Shaping a minibinder for a YdhG-like protein

The target is a YdhG-like domain-containing protein from Hydrogenoanaerobacterium saccharovorans.

Target sequence: MITNPKEELRAYSEIDGEKGESMANNKLVDEYINSKESPQRDWLLLFIDYMRTNYPQIEETISYQMPTYILEKGKNRNYIAFGTPNTHFTLHTMDFDYIQKFHEQYPSSGKGKGCVNVDYSDGDMHKELLHSIDEIIKRHFNRQ

Its site spans strand residues such as M66, Y79 and H92, helix residues such as Y32 and F96, and loops carrying Y64, K75, R77, M94 and K113.

The 64-residue binder starts as: QADFDFPDDDKEYKFFDDVDEAYEALVKKYKDDSGISDEEFDKIFERVVKDLMKKYKKEKEEQQ

Modelled complex:
């Protein structure tokens, strides 16, 4: 005996499609990357692929028109975000003590309280920024 | 996404410095108000950031 077909139709619900909001945020990051040209796109691909590979548990979104990785919301807000202005790559975070230390070690990285700048021509700095990502994340979650 | 283009380092620093200052001000304002949730806090903060984005877009257009 075949079961009631109406019960199968009730299982097909609009609510099941609501999961797509998280995927839409990821697609917005992909669209953002694809809207850029070299050198901006090359830098974005490197750092976003790193986050997706090494930190898949961290929420990826677009904030302030930048790919952003949410470490914590609310009154203890922290994040990592990647900016691509015309002349330099930027890494943004609320770990202001780490950023101050980075500026002291690399004076050319600017004076921002929560960001560092790296000229697109300075590819040697890729590894330093990847290390910074790891340290910022470690520092944030080890405080808990 | 021309609304969020940052044409130089000084304006990008000032915008994010203003965002960080607004965040700190909101934390201070609500630290003694146990009635606001993190969600309500985030909603207020997002509105403030949107207003800052409008300010910087307008200032960019006036300088050109």
């Amino acid at each position: 005996m075949i079961t009631n077909p109406k019960e199968e139709l009730r299982a097909y619900s609009e609510i099941d499609g609501e999961k797509g909001e998280s995927m839409a945020n990821n697609k917005l990051v992909d669209e953002y990357i694809n809207s850029k040209e070299s050198p901006q796109r090359d830098w974005l691909l490197l750092f976003i692929d790193y986050m997706r590979t090494n930190y898949p548990q961290i929420e990826e979104t677009i904030s302030y028109q930048m790919p952003t990785y949410i470490l914590e919301k609310g009154k203890n807000r922290n994040y990592i975000a990647f900016g691509t202005p015309n002349t330099h790559f930027t890494l943004h975070t609320m770990d202001f003590d780490y950023i101050q230390k980075f500026h002291e070690q690399y004076p050319s990285s600017g004076k921002g309280k929560g960001c560092v700048n790296v000229d697109y021509s300075d590819g040697d700095m890729h590894k330093e920024l990847l290390h910074s990502i790891d340290e910022i994340i470690k520092r944030h979650f080890n405080r808990q | 996404q021309a609304d969020f283009d940052f044409p130089d380092d000084d304006k990008e620093y000032k915008f994010f410095d203003d965002v960080d200052e607004a965040y700190e001000a909101l934390v201070k304002k609500y630290k003694d108000d146990s009635g606001i949730s993190d969600e309500e806090f985030d909603k207020i903060f997002e509105r403030v950031v949107k207003d800052l984005m409008k300010k910087y877009k307008k200032e960019k257009e006036e300088q050109q």

This design has no reliably modelled position on the target. All structures and binding effects here, however plausible, are computed rather than measured.

Problem: What is the expected effect of F4P and Y23F on binding?

Solution: They are expected to enhance it, and this becomes the working design. The binder now settles into place, with F23 in its first helix against target R77 and M94, while loop residue P4 makes no lasting contact. Losing a hydroxyl may suit the greasy methionine, though neither change is tested alone.

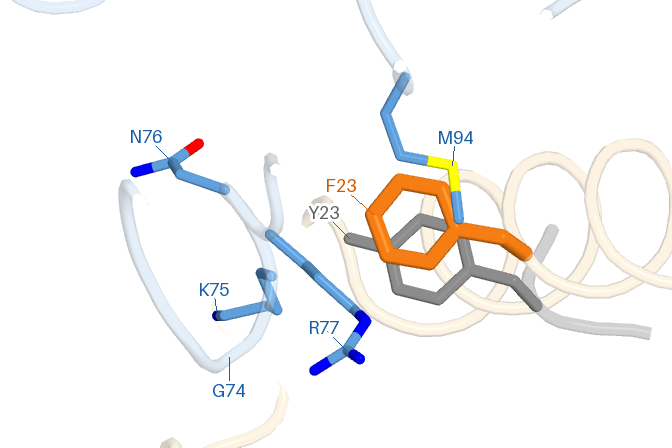
Y23F near target R77 and M94, with the old side chain gray, the new one orange and target residues blue. Here and below, any dashes link polar atoms that lie close in one sampled model; a bond that most other predictions lack is treated as absent in the text.

Problem: What should D8A and F23Y do to binding strength?

Solution: Probably nothing much, so neither is kept. Binder position 8 grazes target P85 either way. Y23 retains the ring's packing, reaches target F96 and hydrogen-bonds to the K75 and R77 backbones, suggesting that either aromatic residue can serve here.

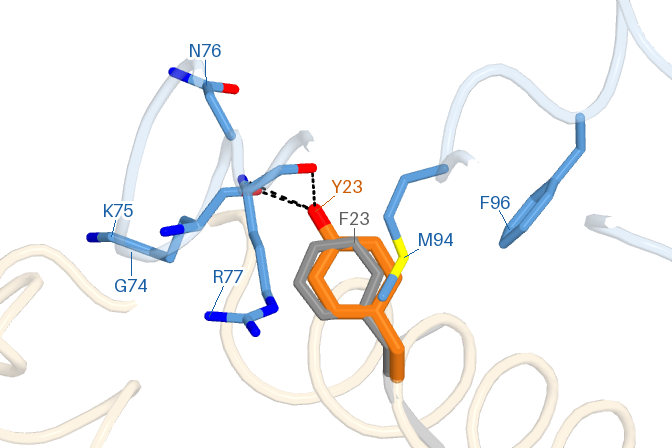
F23Y beside target K75, R77, M94 and F96.

Problem: Does D38W lose or gain affinity relative to the working design?

Solution: It is predicted to lose affinity and is dropped. D38, in the binder's second helix, rests against target G74; with tryptophan, the binder's placement becomes uncertain. A bulky ring may fit this lysine-flanked spot less well than a small acid.

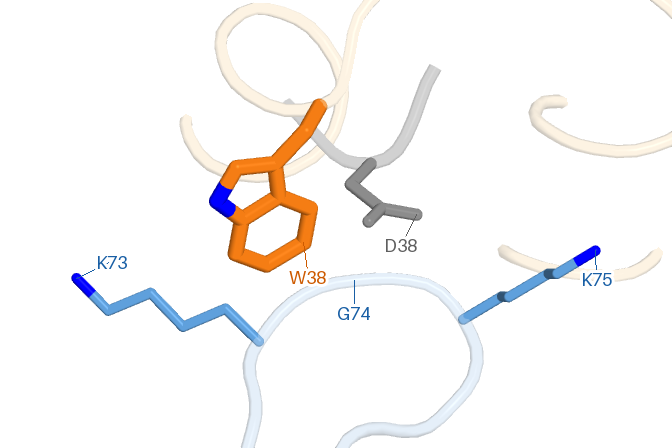
D38W beside target K73, G74 and K75.

Problem: How is I36V expected to affect binding?

Solution: It is expected to enhance binding and is kept. In the loop between the binder's helices, I36 only brushes target K75, whereas V36 hydrogen-bonds to it through the backbone. Binder Y30, D33 and D38 also gain hydrogen bonds with K75, so the smaller side chain perhaps lets the loop close around the lysine.

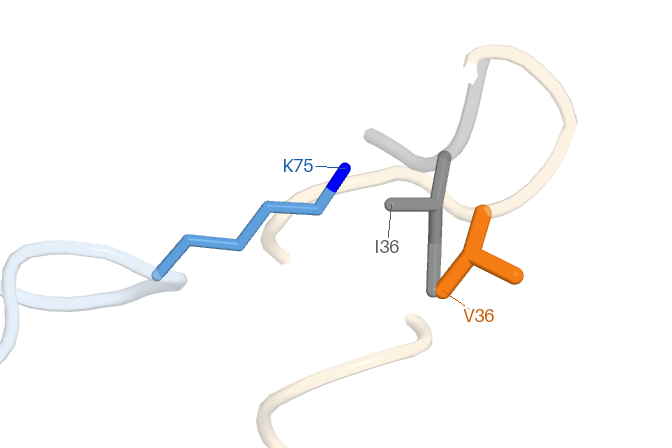
I36V beside target K75.

Problem: What would D8L and D20M do to binding strength?

Solution: Probably weaken it, so both are discarded. The binder shifts, and L8 meets target Q65. In the first helix, D20 touches target F96 and K113 and hydrogen-bonds to the G114 backbone; M20 lies against Y79 and M94 instead. Binder D17 also loses its bond to K113, suggesting that the new packing cannot replace the hold on that loop.

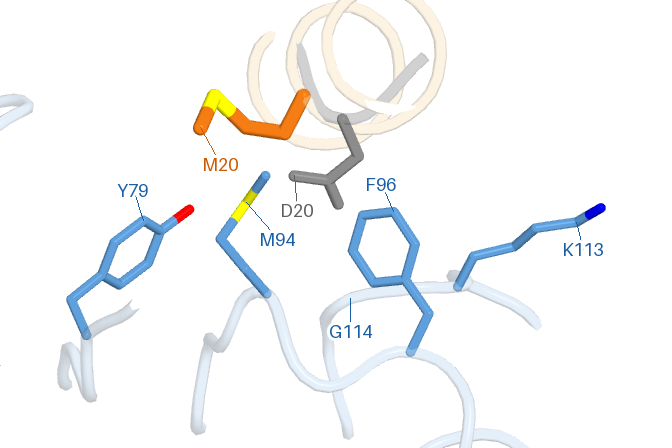
D20M among target Y79, M94, F96, K113 and G114.

Problem: Does F41Q lose or gain affinity?

Solution: It loses a great deal of predicted affinity, so F41 stays. That second-helix ring lies against target G74 and K75, and glutamine leaves no dependable docking. A flexible polar side chain probably cannot replace the broad nonpolar surface.

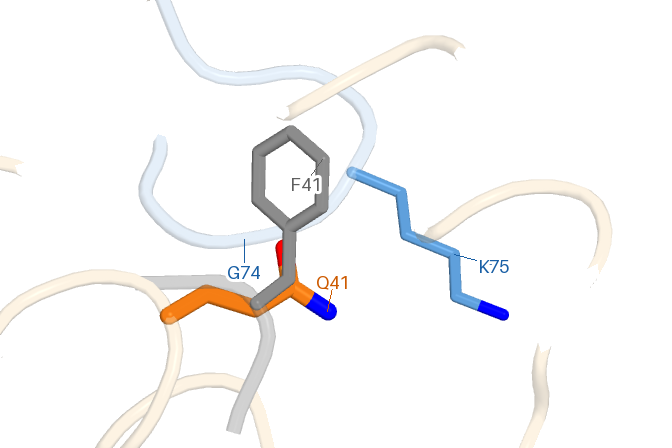
F41Q beside target G74 and K75.

Problem: What effect is expected from D38K?

Solution: It is expected to diminish binding sharply and is rejected. Binder D38 touches target G74 and hydrogen-bonds to the K75 backbone, while the variant has no clear placement. Lysine cannot accept such a bond and may be repelled by the target's lysines.

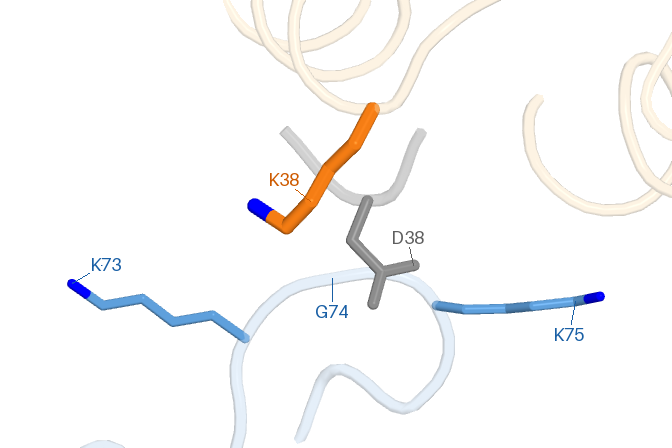
D38K beside target K73, G74 and K75.

Problem: What should Y30Q do to binding strength?

Solution: Probably weaken it greatly, so Y30 remains. This binder loop residue bonds to target K75 through its backbone, which glutamine also has, so contacts alone do not explain why docking becomes uncertain. The ring may support the loop's shape.

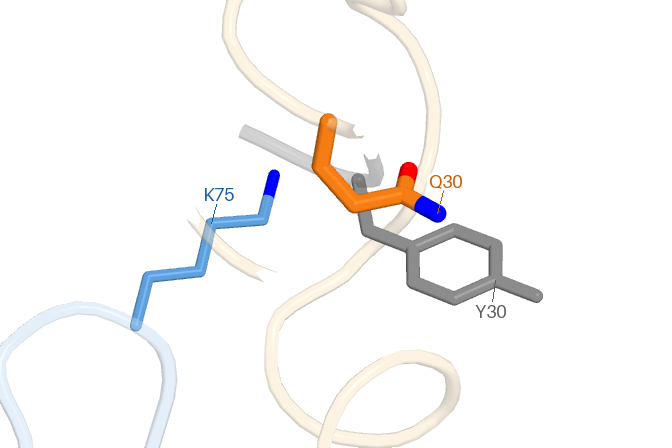
Y30Q beside target K75.

Problem: Do F6M and E24Y lose or gain affinity?

Solution: They lose predicted affinity and are set aside. Binder F6 touches target Y64 and Q65, but M6 retains only Y64. Y24 trades the glutamate's salt bridge with target K113 for packing on M94, and binder D17 and D20 lose their hydrogen bonds to the K113 loop. Loosening that loop may contribute.

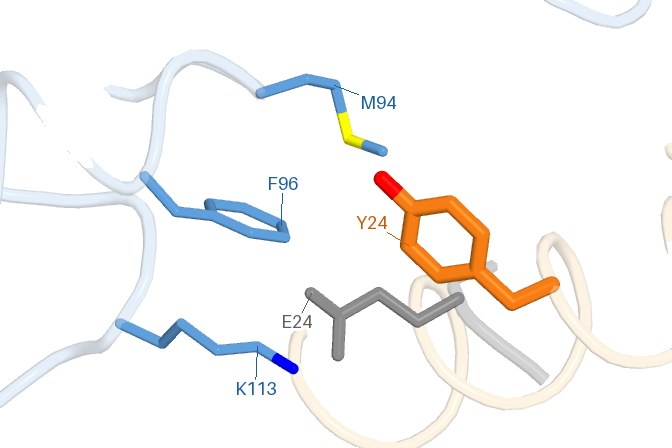
E24Y beside target M94, F96 and K113.

Problem: What is the expected effect of F6I with D42N?

Solution: Binding is expected to diminish greatly, and neither is kept. No trustworthy placement survives. Besides F6's packing, this step disturbs binder D42, which hydrogen-bonds to the target's G74 backbone and forms a salt bridge with R77. Neutral asparagine cannot supply that charge, although either change could be responsible.

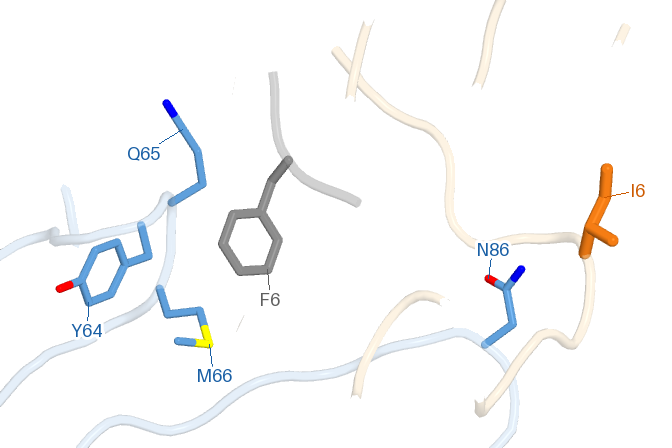
F6I overlaid on the earlier pose, near target Y64, Q65 and M66.

Problem: What would D20L and D42W do to binding strength?

Solution: Probably weaken it severely, so both aspartates stay. Each hydrogen-bonds to target backbone, D20 at G114 and D42 at G74. The hydrophobic replacements cannot accept those bonds, which may be why the binder finds no settled position.

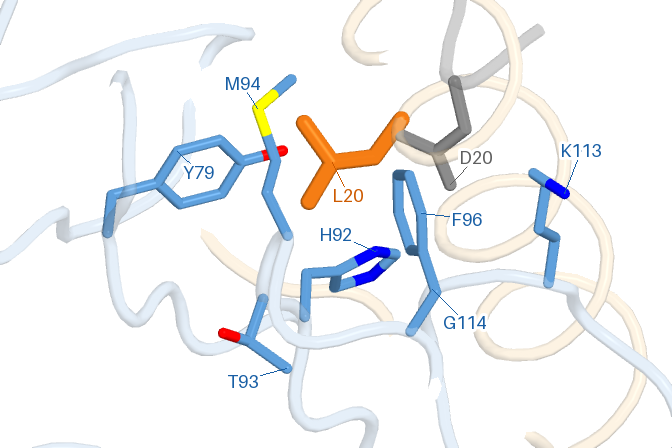
D20L overlaid on the earlier pose, near target F96, K113 and G114.

Problem: Does the D38T and D42W variant lose or gain affinity?

Solution: It is predicted to lose heavily and is dropped. Both binder aspartates grip the backbone at target G74 and K75, and without them the docking is unresolved. This basic loop appears to favor small acids.

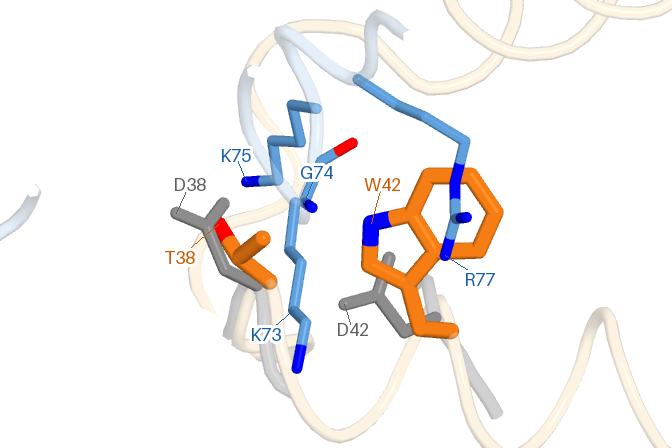
D38T and D42W overlaid on the earlier pose, near target K73, G74, K75 and R77.

Problem: How are D3Y and F16L expected to affect binding?

Solution: No real effect is expected, and the working design stands. Binder position 3 exchanges a hydrogen bond to target Y32 for packing against Q65. L16 keeps the phenylalanine's contacts with target Y64 and H92 but loses M66. The changes may each be tolerated, or may cancel.

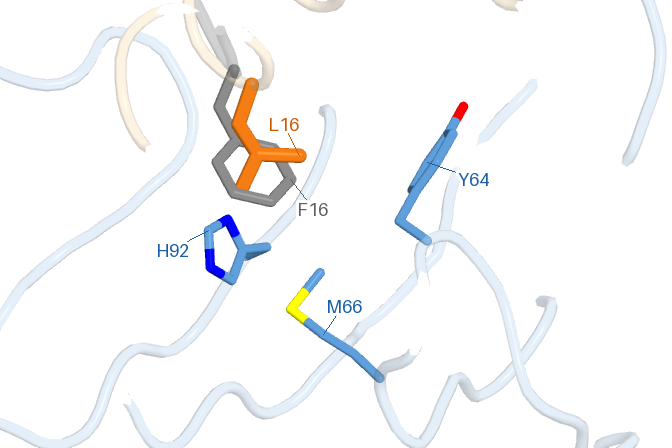
F16L beside target Y64, M66 and H92.

Problem: What should A2L and Y13W do to binding strength?

Solution: Probably strengthen it, and both are carried forward. Where binder A2 has no stable partner, L2 reaches target Y32 and I62. Position 13 moves from target C115 to K111 and G112. The added nonpolar surface plausibly outweighs lost contacts, including binder D20's bond to G114.

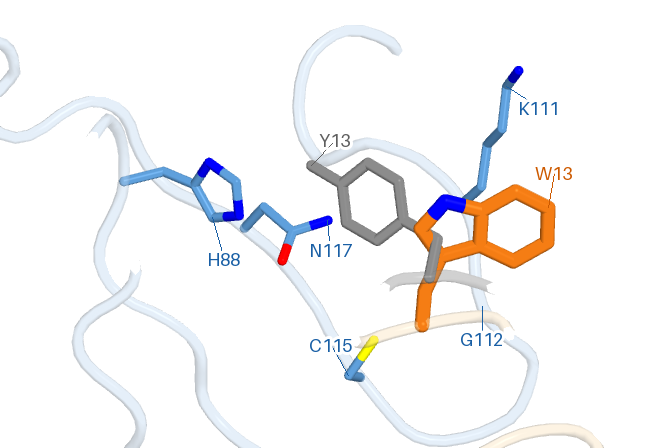
Y13W near target K111, G112 and C115.

Problem: Do P7M and D42T lose or gain affinity?

Solution: They lose much predicted affinity and are discarded. Binder P7 has no regular contact to give up, but D42 bonds to the target's G74 backbone. Every variant replacing D42 lacks a convincing placement, which points to the aspartate, though it is never changed alone.

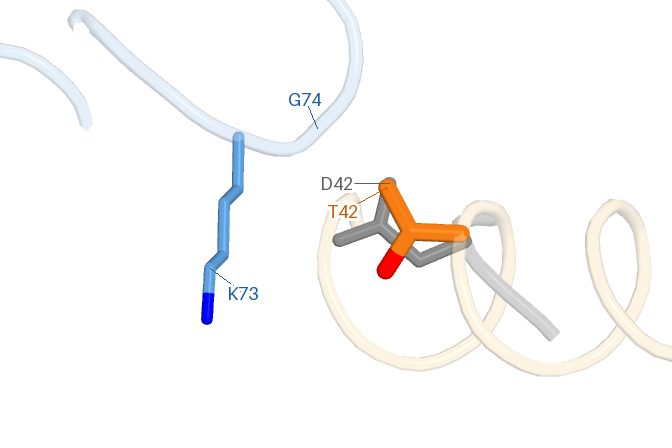
D42T overlaid on the earlier pose, near target K73 and G74.

Problem: What effect is expected from P7F and K31G?

Solution: They are expected to enhance binding greatly, and both join the working design. Two previously unengaged loop positions now take part: F7 packs against target M66, and the G31 backbone hydrogen-bonds to target K75. Binder Q1, L2 and P4 add contacts too, although D38 loses a salt bridge with K75. The ring likely suits methionine, while glycine may let its loop bend closer.

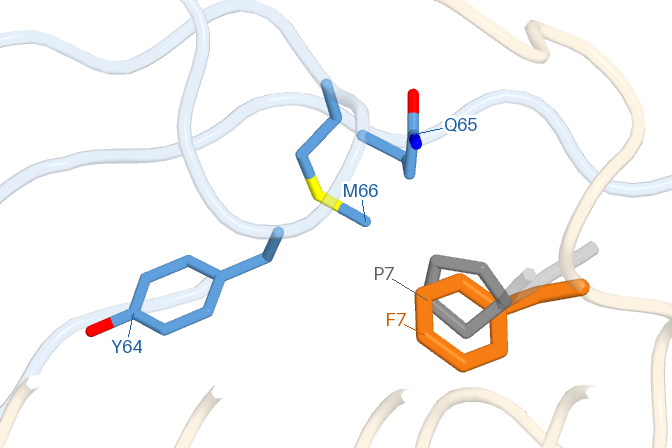
P7F beside target Y64, Q65 and M66.

Problem: What would F15L and E24F do to binding strength?

Solution: Probably weaken it, so neither stays. L15 gives up the ring's contact with target Y64, and F24 swaps the salt bridge with target K113 for packing on M94 and F96. As with E24Y, an aromatic ring seems a poor trade for the charge pair, though both steps include another change.

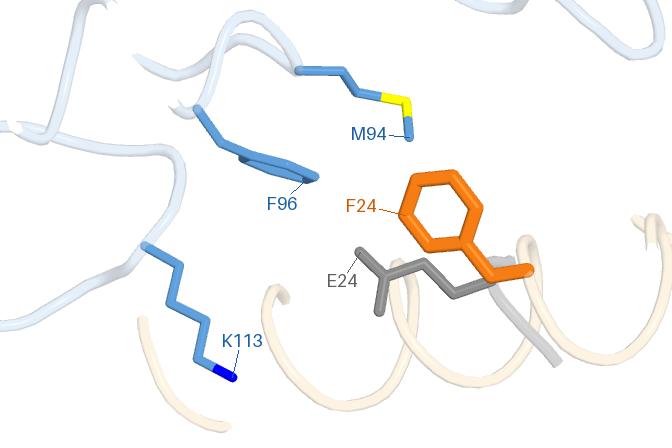
E24F beside target M94, F96 and K113.

Problem: Do D8Q and E21D lose or gain affinity?

Solution: They lose predicted affinity and are not kept. Both positions start with little or no contact; Q8 now hydrogen-bonds to target N86, and D21 forms a salt bridge with target K113. However, binder D9 loses its bonds to the N86 and T87 backbones, so glutamine may displace a more useful neighbor.

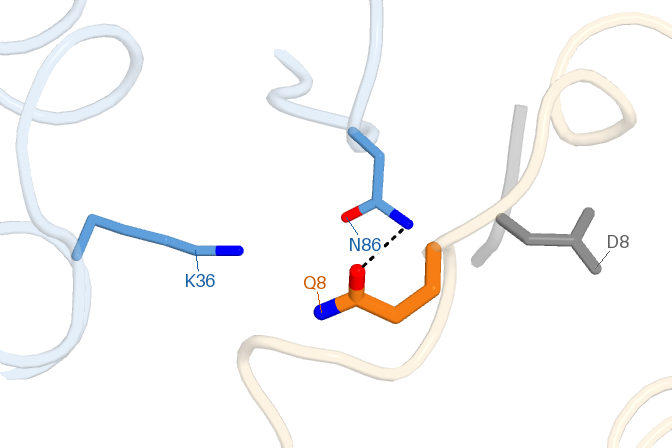
D8Q beside target K36 and N86.

The best design overall carries A2L, F4P, P7F, Y13W, Y23F, K31G and I36V. Its interface is confidently modelled, and it is predicted to bind far better than the start.

Final sequence: QLDPDFFDDDKEWKFFDDVDEAFEALVKKYGDDSGVSDEEFDKIFERVVKDLMKKYKKEKEEQQ

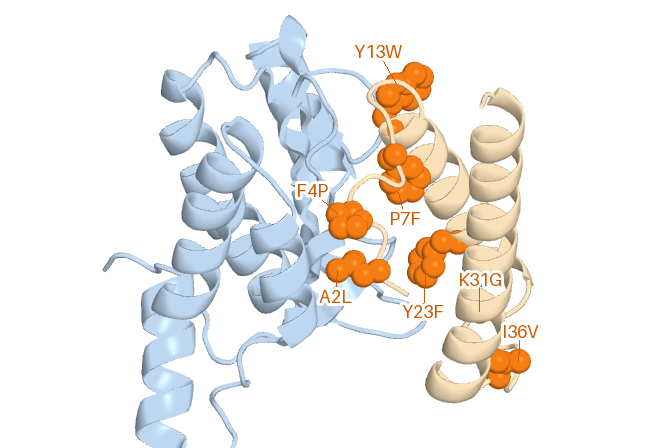
The final complex, with the target pale blue, the binder pale orange and changed side chains as orange spheres.

The predictions favor a binder that wraps the target's G74 and K75, using small acids at 38 and 42, an aromatic ring at 41, and backbone hydrogen bonds from Y30, G31 and V36. They also favor nonpolar packing from binder L2, F7 and W13 against target Y32, M66 and the K111 loop respectively, with a hydrophobic residue at 16 and an aromatic one at 23. Binder D9, D17 and E24 supply polar links to the target's N86 and K113 loops. The changes to avoid are bulk or positive charge at 38, glutamine in place of the rings at 30 and 41, and, judging from paired changes, replacing D42 or trading the acids at 20 and 24 for greasier side chains.